Nanobody substitutions against a carboxymuconolactone decarboxylase-like protein

A surface that mixes charged side chains, nonpolar groups and exposed backbone poses a chemical problem: a binder must cover the nonpolar parts without stranding polar groups away from water. This site, formed by helices and loops of a bacterial carboxymuconolactone decarboxylase-like domain-containing protein, is such a surface. All structures and binding outcomes here are computed, and none has been measured.

Target sequence: MTQDARPSGASIRQRVFGEANVQRKAPGDPFLAPFFETAIEHVWGGVWNRPGLELKYRSLVVVSVLAAIGQNEELKTHLRGALNLGWTADELREALLQISGYAGFPAAHEALRVLSEIVTQR

Starting nanobody sequence: ELQLVESGGGLVQAGGSLTVSCAASGFELRYYGKGWSRQAPGKERELVAYIKNKDNILYEDTVKGRFTISRDNAKNTLYLQMNSLKPEDTAMYYCARGLLTPGDGIYWGQGTQVTVSG

Numbering runs sequentially along each chain and follows no antibody scheme. Each design is made from, and compared with, the parent sequence, meaning the best one so far.

Is the nanobody predicted to bind better with Y32F? No, about the same, so the substitution is not kept. In CDR1, the first binding loop, Tyr32 rests against the target's Ala89 and Asp90. Phenylalanine keeps both contacts and adds target Val119, suggesting that the hydroxyl is dispensable.

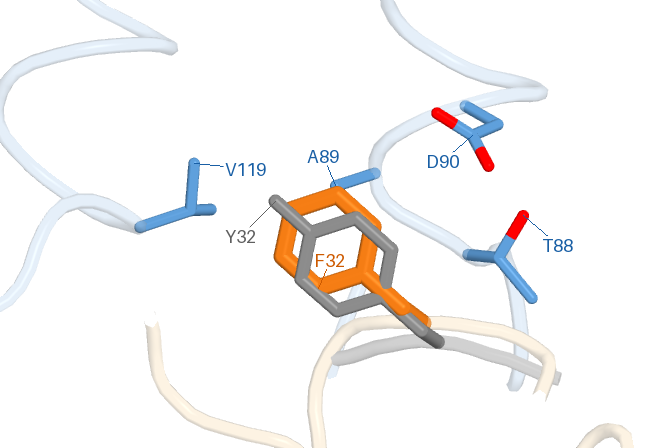
Y32F, with the old side chain gray, the new one orange, and target Thr88, Ala89, Asp90 and Val119 blue. Each close-up shows one of several predicted models, with close polar atoms joined by dashes; the text follows the consensus of the predictions, so the two can differ.

Is the E28R design expected to bind less well than the parent sequence? No, comparable binding is predicted, and Glu28 stays. This CDR1 glutamate forms a salt bridge with target Arg122, whereas arginine only grazes that residue and Gln121. The bridge therefore seems to contribute little.

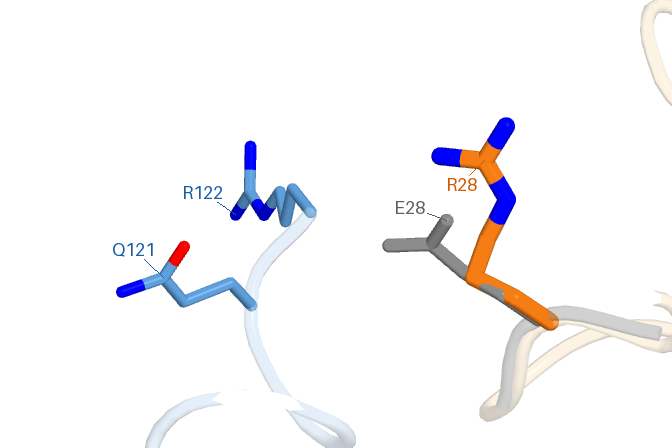
E28R beside target Gln121 and Arg122.

What's the binding verdict on Y32N? Unfavorable: much weaker predicted binding. Tyrosine lies against target Ala89 and Asp90, but the asparagine design cannot be placed reliably on the target. A small polar amide probably cannot replace the ring's broad packing surface.

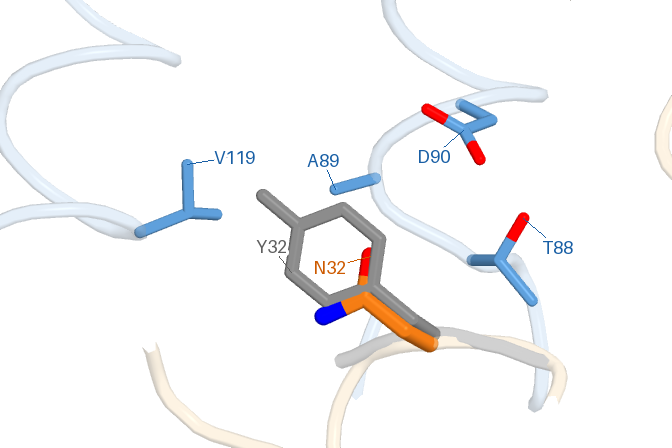
Y32N laid onto the parent's pose, with target Ala89, Asp90 and Val119.

Does K52D improve predicted binding? No, it makes it far worse. Lys52 in CDR2 leans on target Thr88 and forms a salt bridge with Glu91, despite the target's nearby Lys56. The variant has no dependable modelled pose. Aspartate would plausibly lose the packing and turn attraction to Glu91 into repulsion.

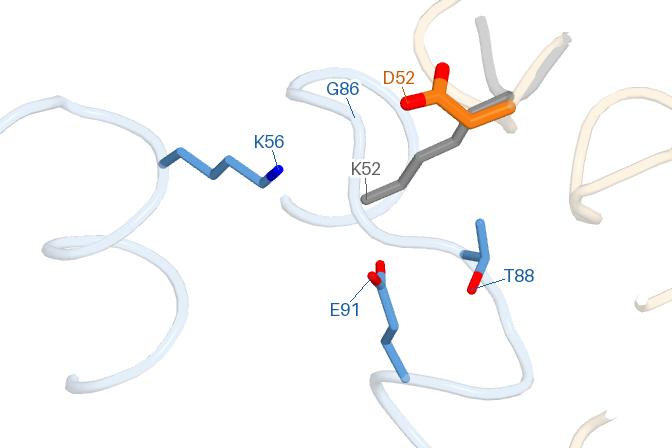
K52D laid onto the parent's pose, with target Lys56, Thr88 and Glu91.

Are E28I, Y32F and G105R together expected to weaken binding? No, better binding is expected, and this design becomes the parent sequence. Ile28 trades the salt bridge to target Arg122 for packing and a backbone-to-backbone hydrogen bond with target Val119, which Phe32 also reaches. Position 105 in CDR3 makes no steady contact before or after, but neighboring Asp104 gains a salt bridge to target Arg93 while approaching the like-charged Asp90. Nonpolar cover for Val119 may help, although no single substitution can take the credit.

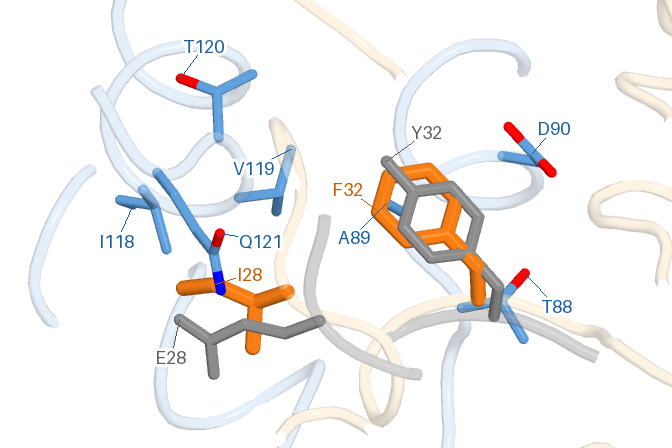
Y32F and E28I, with target Ala89, Asp90, Val119 and their neighbors.

How does F32Q fare? Unfavorably: computed binding is far weaker. The parent's ring spans target Ala89, Asp90 and Val119, while the glutamine design finds no convincing fit. Although longer than asparagine, this amide appears no more able to stand in for a ring.

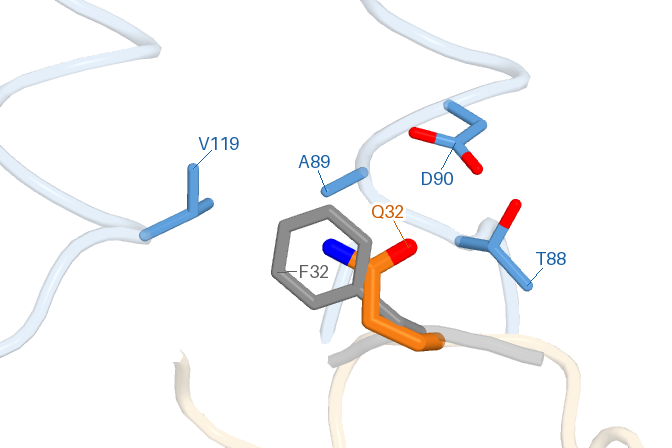
F32Q beside target Thr88, Ala89, Asp90 and Val119.

Is the nanobody expected to bind better with Y31R? No, far worse. Tyr31 in CDR1 nestles against target Leu83 and Val119, and its backbone hydrogen-bonds to that of target Ala89. With arginine, placement is uncertain, perhaps because a charged group is costly to bury among these nonpolar side chains.

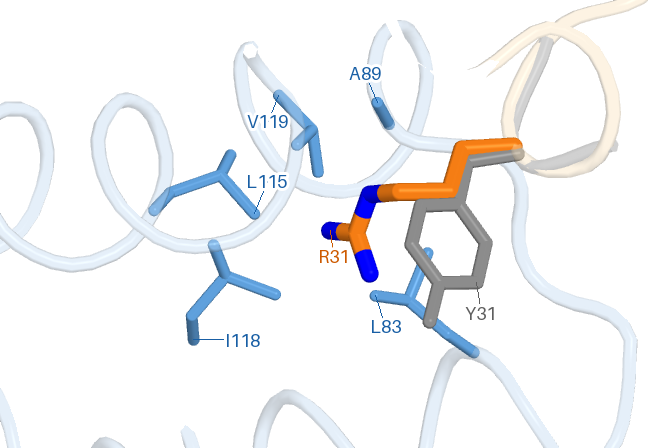
Y31R laid onto the parent's pose, with target Leu83, Ala89 and Val119.

Is a loss of binding expected with I28L? No, comparable binding is predicted, and Ile28 remains. Leucine preserves the packing and backbone hydrogen bond with target Val119 and adds contact with Gln121. Elsewhere, the nanobody's Arg97 approaches the like-charged target Arg93. Either branched nonpolar side chain seems to suit position 28.

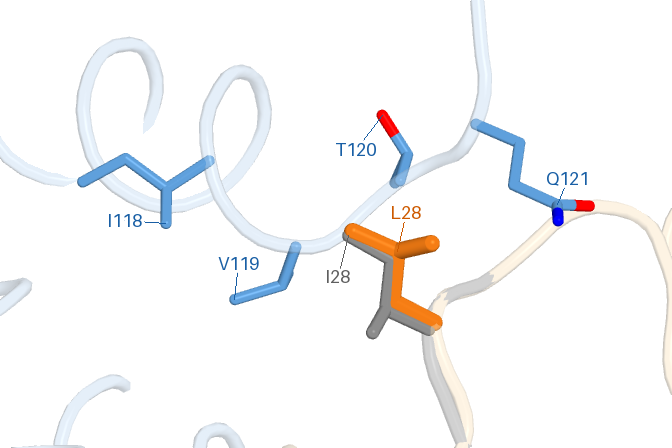
I28L beside target Ile118, Val119, Thr120 and Gln121.

What's the verdict on F27D? Unfavorable: weaker predicted binding. Phe27 in CDR1 only brushes target Val119, Thr120 and Gln121. Aspartate still brushes the first two, and the nanobody's Ile28 gains contact with Thr120. These contacts do not explain the loss; the ring may help shape its own loop.

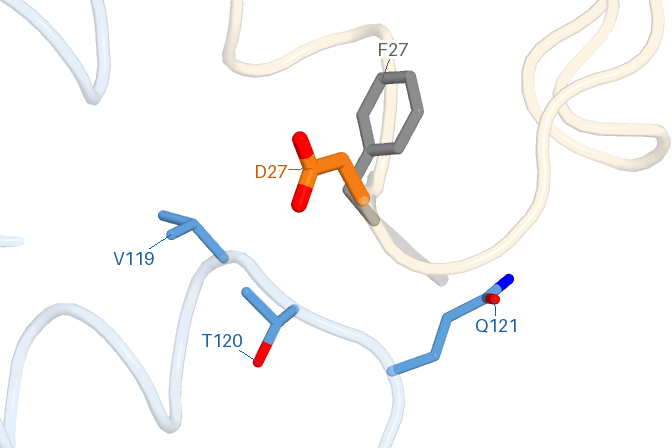
F27D beside target Val119, Thr120 and Gln121.

Does combining F27L, F32S and D104S improve modelled binding? No, it is far worse. Leu27 remains marginal, Ser32 reduces the ring's packing to a faint touch on target Asp90, and Ser104 loses the salt bridge to target Arg93. The nanobody's Leu99 gains contact with Asp90. Losing the ring at position 32 is a likely cause, but the effects are not separated.

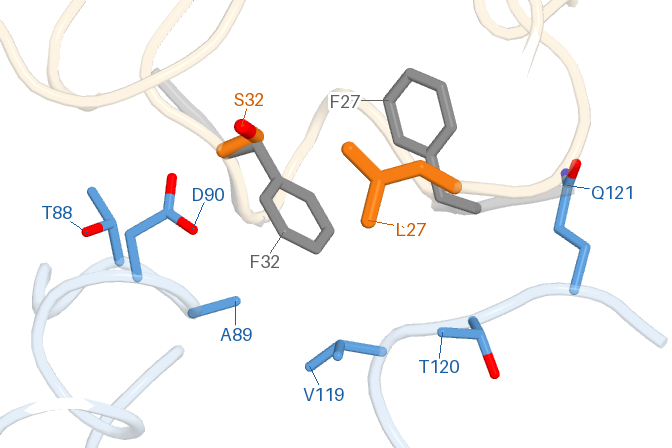
F32S and F27L, with target Ala89, Asp90, Val119 and Gln121.

Would one expect the F32I design to bind less well than the parent sequence? Yes, its predicted binding is much weaker. Phenylalanine's fit against target Ala89, Asp90 and Val119 gives way to an uncertain pose. Isoleucine is also nonpolar, so the ring's flat shape or reach probably matters.

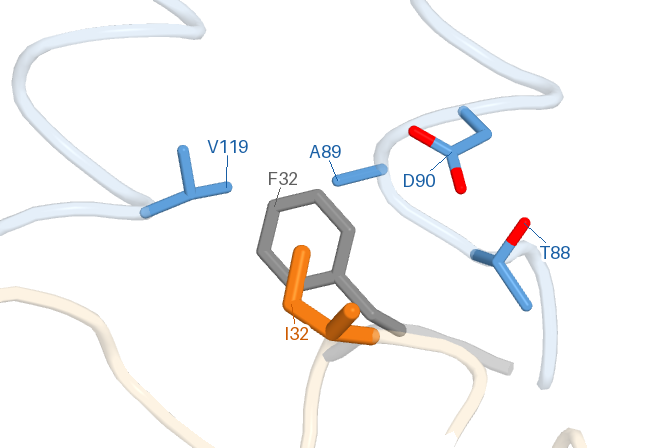
F32I beside target Thr88, Ala89, Asp90 and Val119.

What's the binding verdict on G26H? Indifferent: no real change is predicted, and Gly26 stays. The backbone of this CDR1 glycine hydrogen-bonds to target Gln121, whereas histidine merely skims Thr120 and Gln121. That bond does not appear essential.

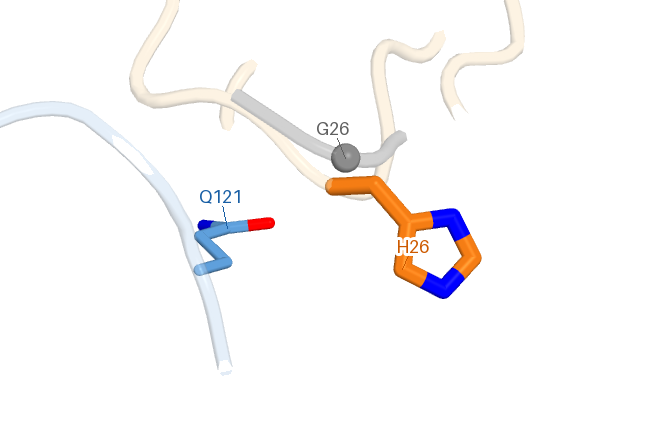
G26H beside target Gln121.

Is binding predicted to improve with Y31L? No, it is far worse. Tyrosine contacts target Leu83, Ala89 and Val119, but the leucine design has no well-defined placement. Since leucine brings no charge, the loss suggests that this position needs the ring's size or shape as well as nonpolar character.

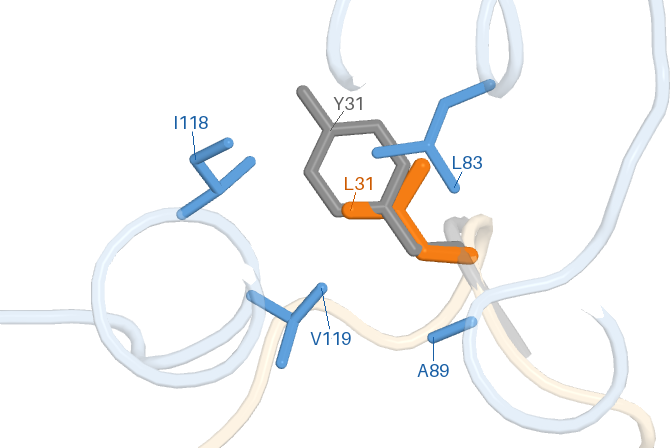
Y31L beside target Leu83, Ala89, Ile118 and Val119.

Is the design with G26I, Y31D and D104T expected to bind less well than the parent sequence? Yes, its predicted binding is far weaker. The parent's residues engage target Gln121, the Leu83 and Val119 patch, and Arg93, respectively, while the variant yields no trustworthy pose. Aspartate facing the nonpolar patch is a reasonable suspect, but this design cannot judge any substitution individually.

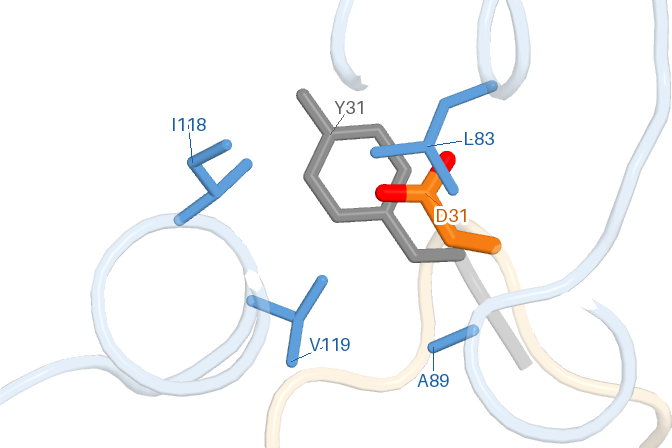
Y31D laid onto the parent's pose, with target Leu83, Ala89 and Val119.

How does the combination of Y31M, F32K and R97K fare? Unfavorably: predicted binding is much weaker, with no reliable arrangement of the complex. Both rings that cover target Val119 and its surroundings are gone. Their removal seems a likelier cause than the conservative change at Arg97 in CDR3, which has no steady target contact in the parent.

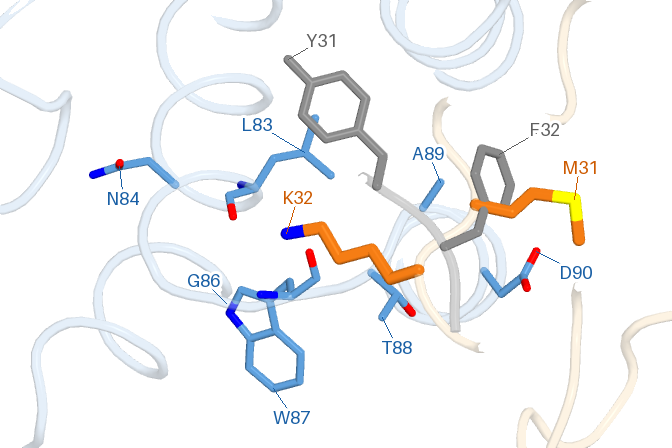
Y31M and F32K laid onto the parent's pose, with target Leu83, Ala89 and Asp90.

Is the nanobody predicted to bind better with K34M? Yes, better, and the substitution joins the parent sequence. Neither lysine nor methionine at this CDR1 position touches the target consistently, so contacts do not explain the gain. Methionine may pack better within the nanobody and steady its loops.

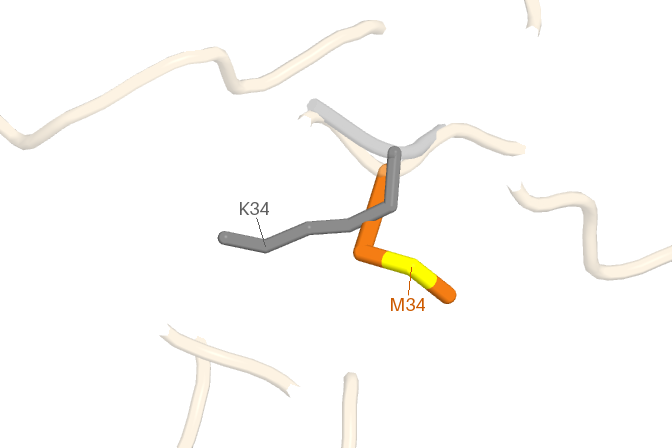
K34M, with no target residue close enough to be drawn.

Would one expect D104T alone to weaken binding? No, better binding is expected, and this design becomes the parent sequence. Asp104 forms a salt bridge with target Arg93 but sits near the negative Asp90. Neutral threonine hydrogen-bonds to Arg93, and the nanobody's Thr101 now settles against Asp90. Relief of repulsion probably helps, provided a link to Arg93 survives. The same substitution appears earlier alongside G26I and Y31D, so a poor combination need not condemn each of its parts.

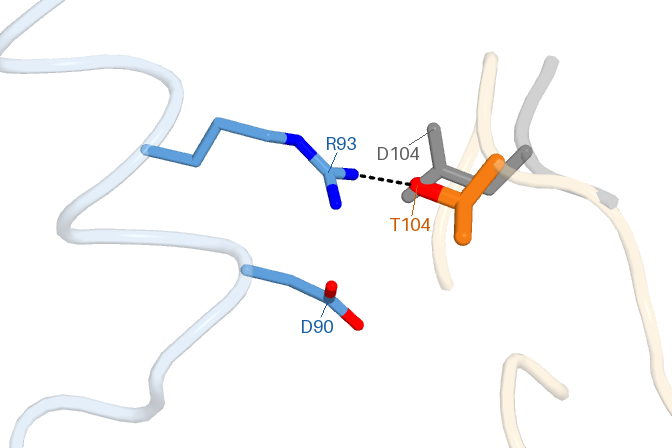
D104T beside target Asp90 and Arg93.

What's the verdict on F32L? Unfavorable: far weaker computed binding. Where phenylalanine presses against target Ala89, Asp90 and Val119, leucine only grazes Thr88 and Ala89. The nanobody's Phe27 gains packing with target Val119 and Thr120, and its Arg97 forms a salt bridge with Asp90, but its Thr101 loses contact there. This rearrangement apparently cannot make up for the ring.

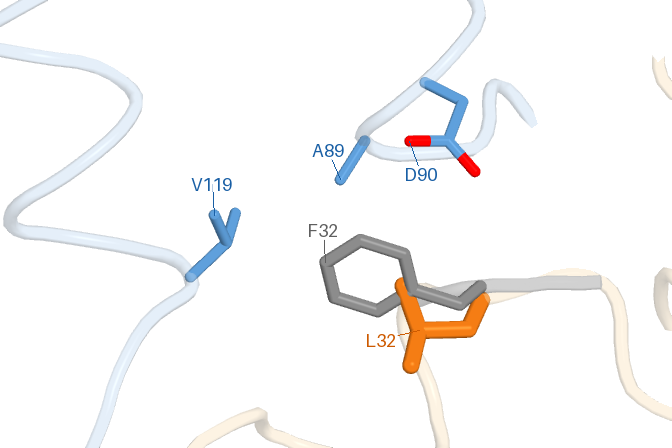
F32L beside target Ala89, Asp90 and Val119.

Does F27Q improve predicted binding? No, it is worse. Glutamine keeps faint contacts with target Val119 and Gln121 but not Thr120. The nanobody's Ile28 gains packing with Thr120 and Gln121, while at target Asp90 a salt bridge from Arg97 appears and the Thr101 contact vanishes. As with aspartate, a polar replacement may disturb the loop's shape.

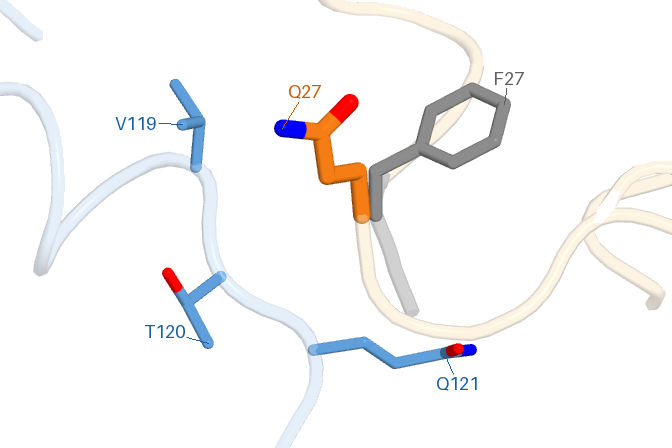
F27Q beside target Val119, Thr120 and Gln121.

The best design overall carries E28I, Y32F, K34M, D104T and G105R. It is predicted to bind far better than the starting nanobody, with a confidently modelled interface.

Final sequence: ELQLVESGGGLVQAGGSLTVSCAASGFILRYFGMGWSRQAPGKERELVAYIKNKDNILYEDTVKGRFTISRDNAKNTLYLQMNSLKPEDTAMYYCARGLLTPGTRIYWGQGTQVTVSG

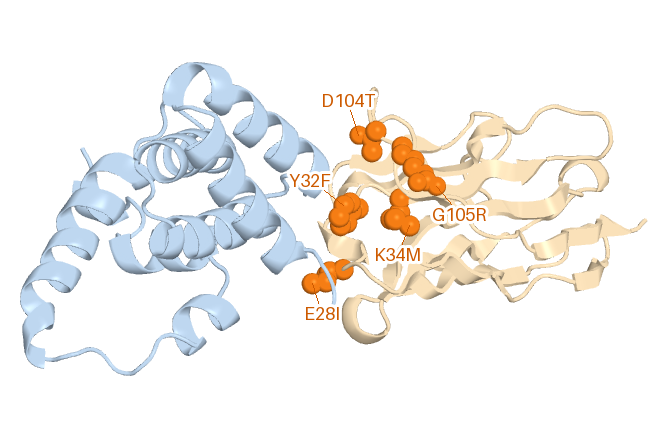
The final complex, with the target pale blue, the nanobody pale orange, and side chains that differ from the start as orange spheres.

The predictions favor a binder with aromatic rings in CDR1: tyrosine at position 31 against target Leu83 and Val119, and phenylalanine or tyrosine at 32 against target Ala89 and Asp90. Every nonaromatic replacement tried at either position, even a nonpolar one, comes with a large predicted loss. Beside them, isoleucine or leucine at 28 covers Val119 and pairs with its backbone.

Around this core, the predictions favor lysine over aspartate at binder position 52, facing target Glu91, and threonine over aspartate at 104, near target Asp90 and Arg93. The binder's Asn53 hydrogen-bonds to the backbone of target Gly86, though its importance is untested. Phe27 and Met34 of the binder are preferred despite little or no target contact, so polar or charged residues there are best avoided.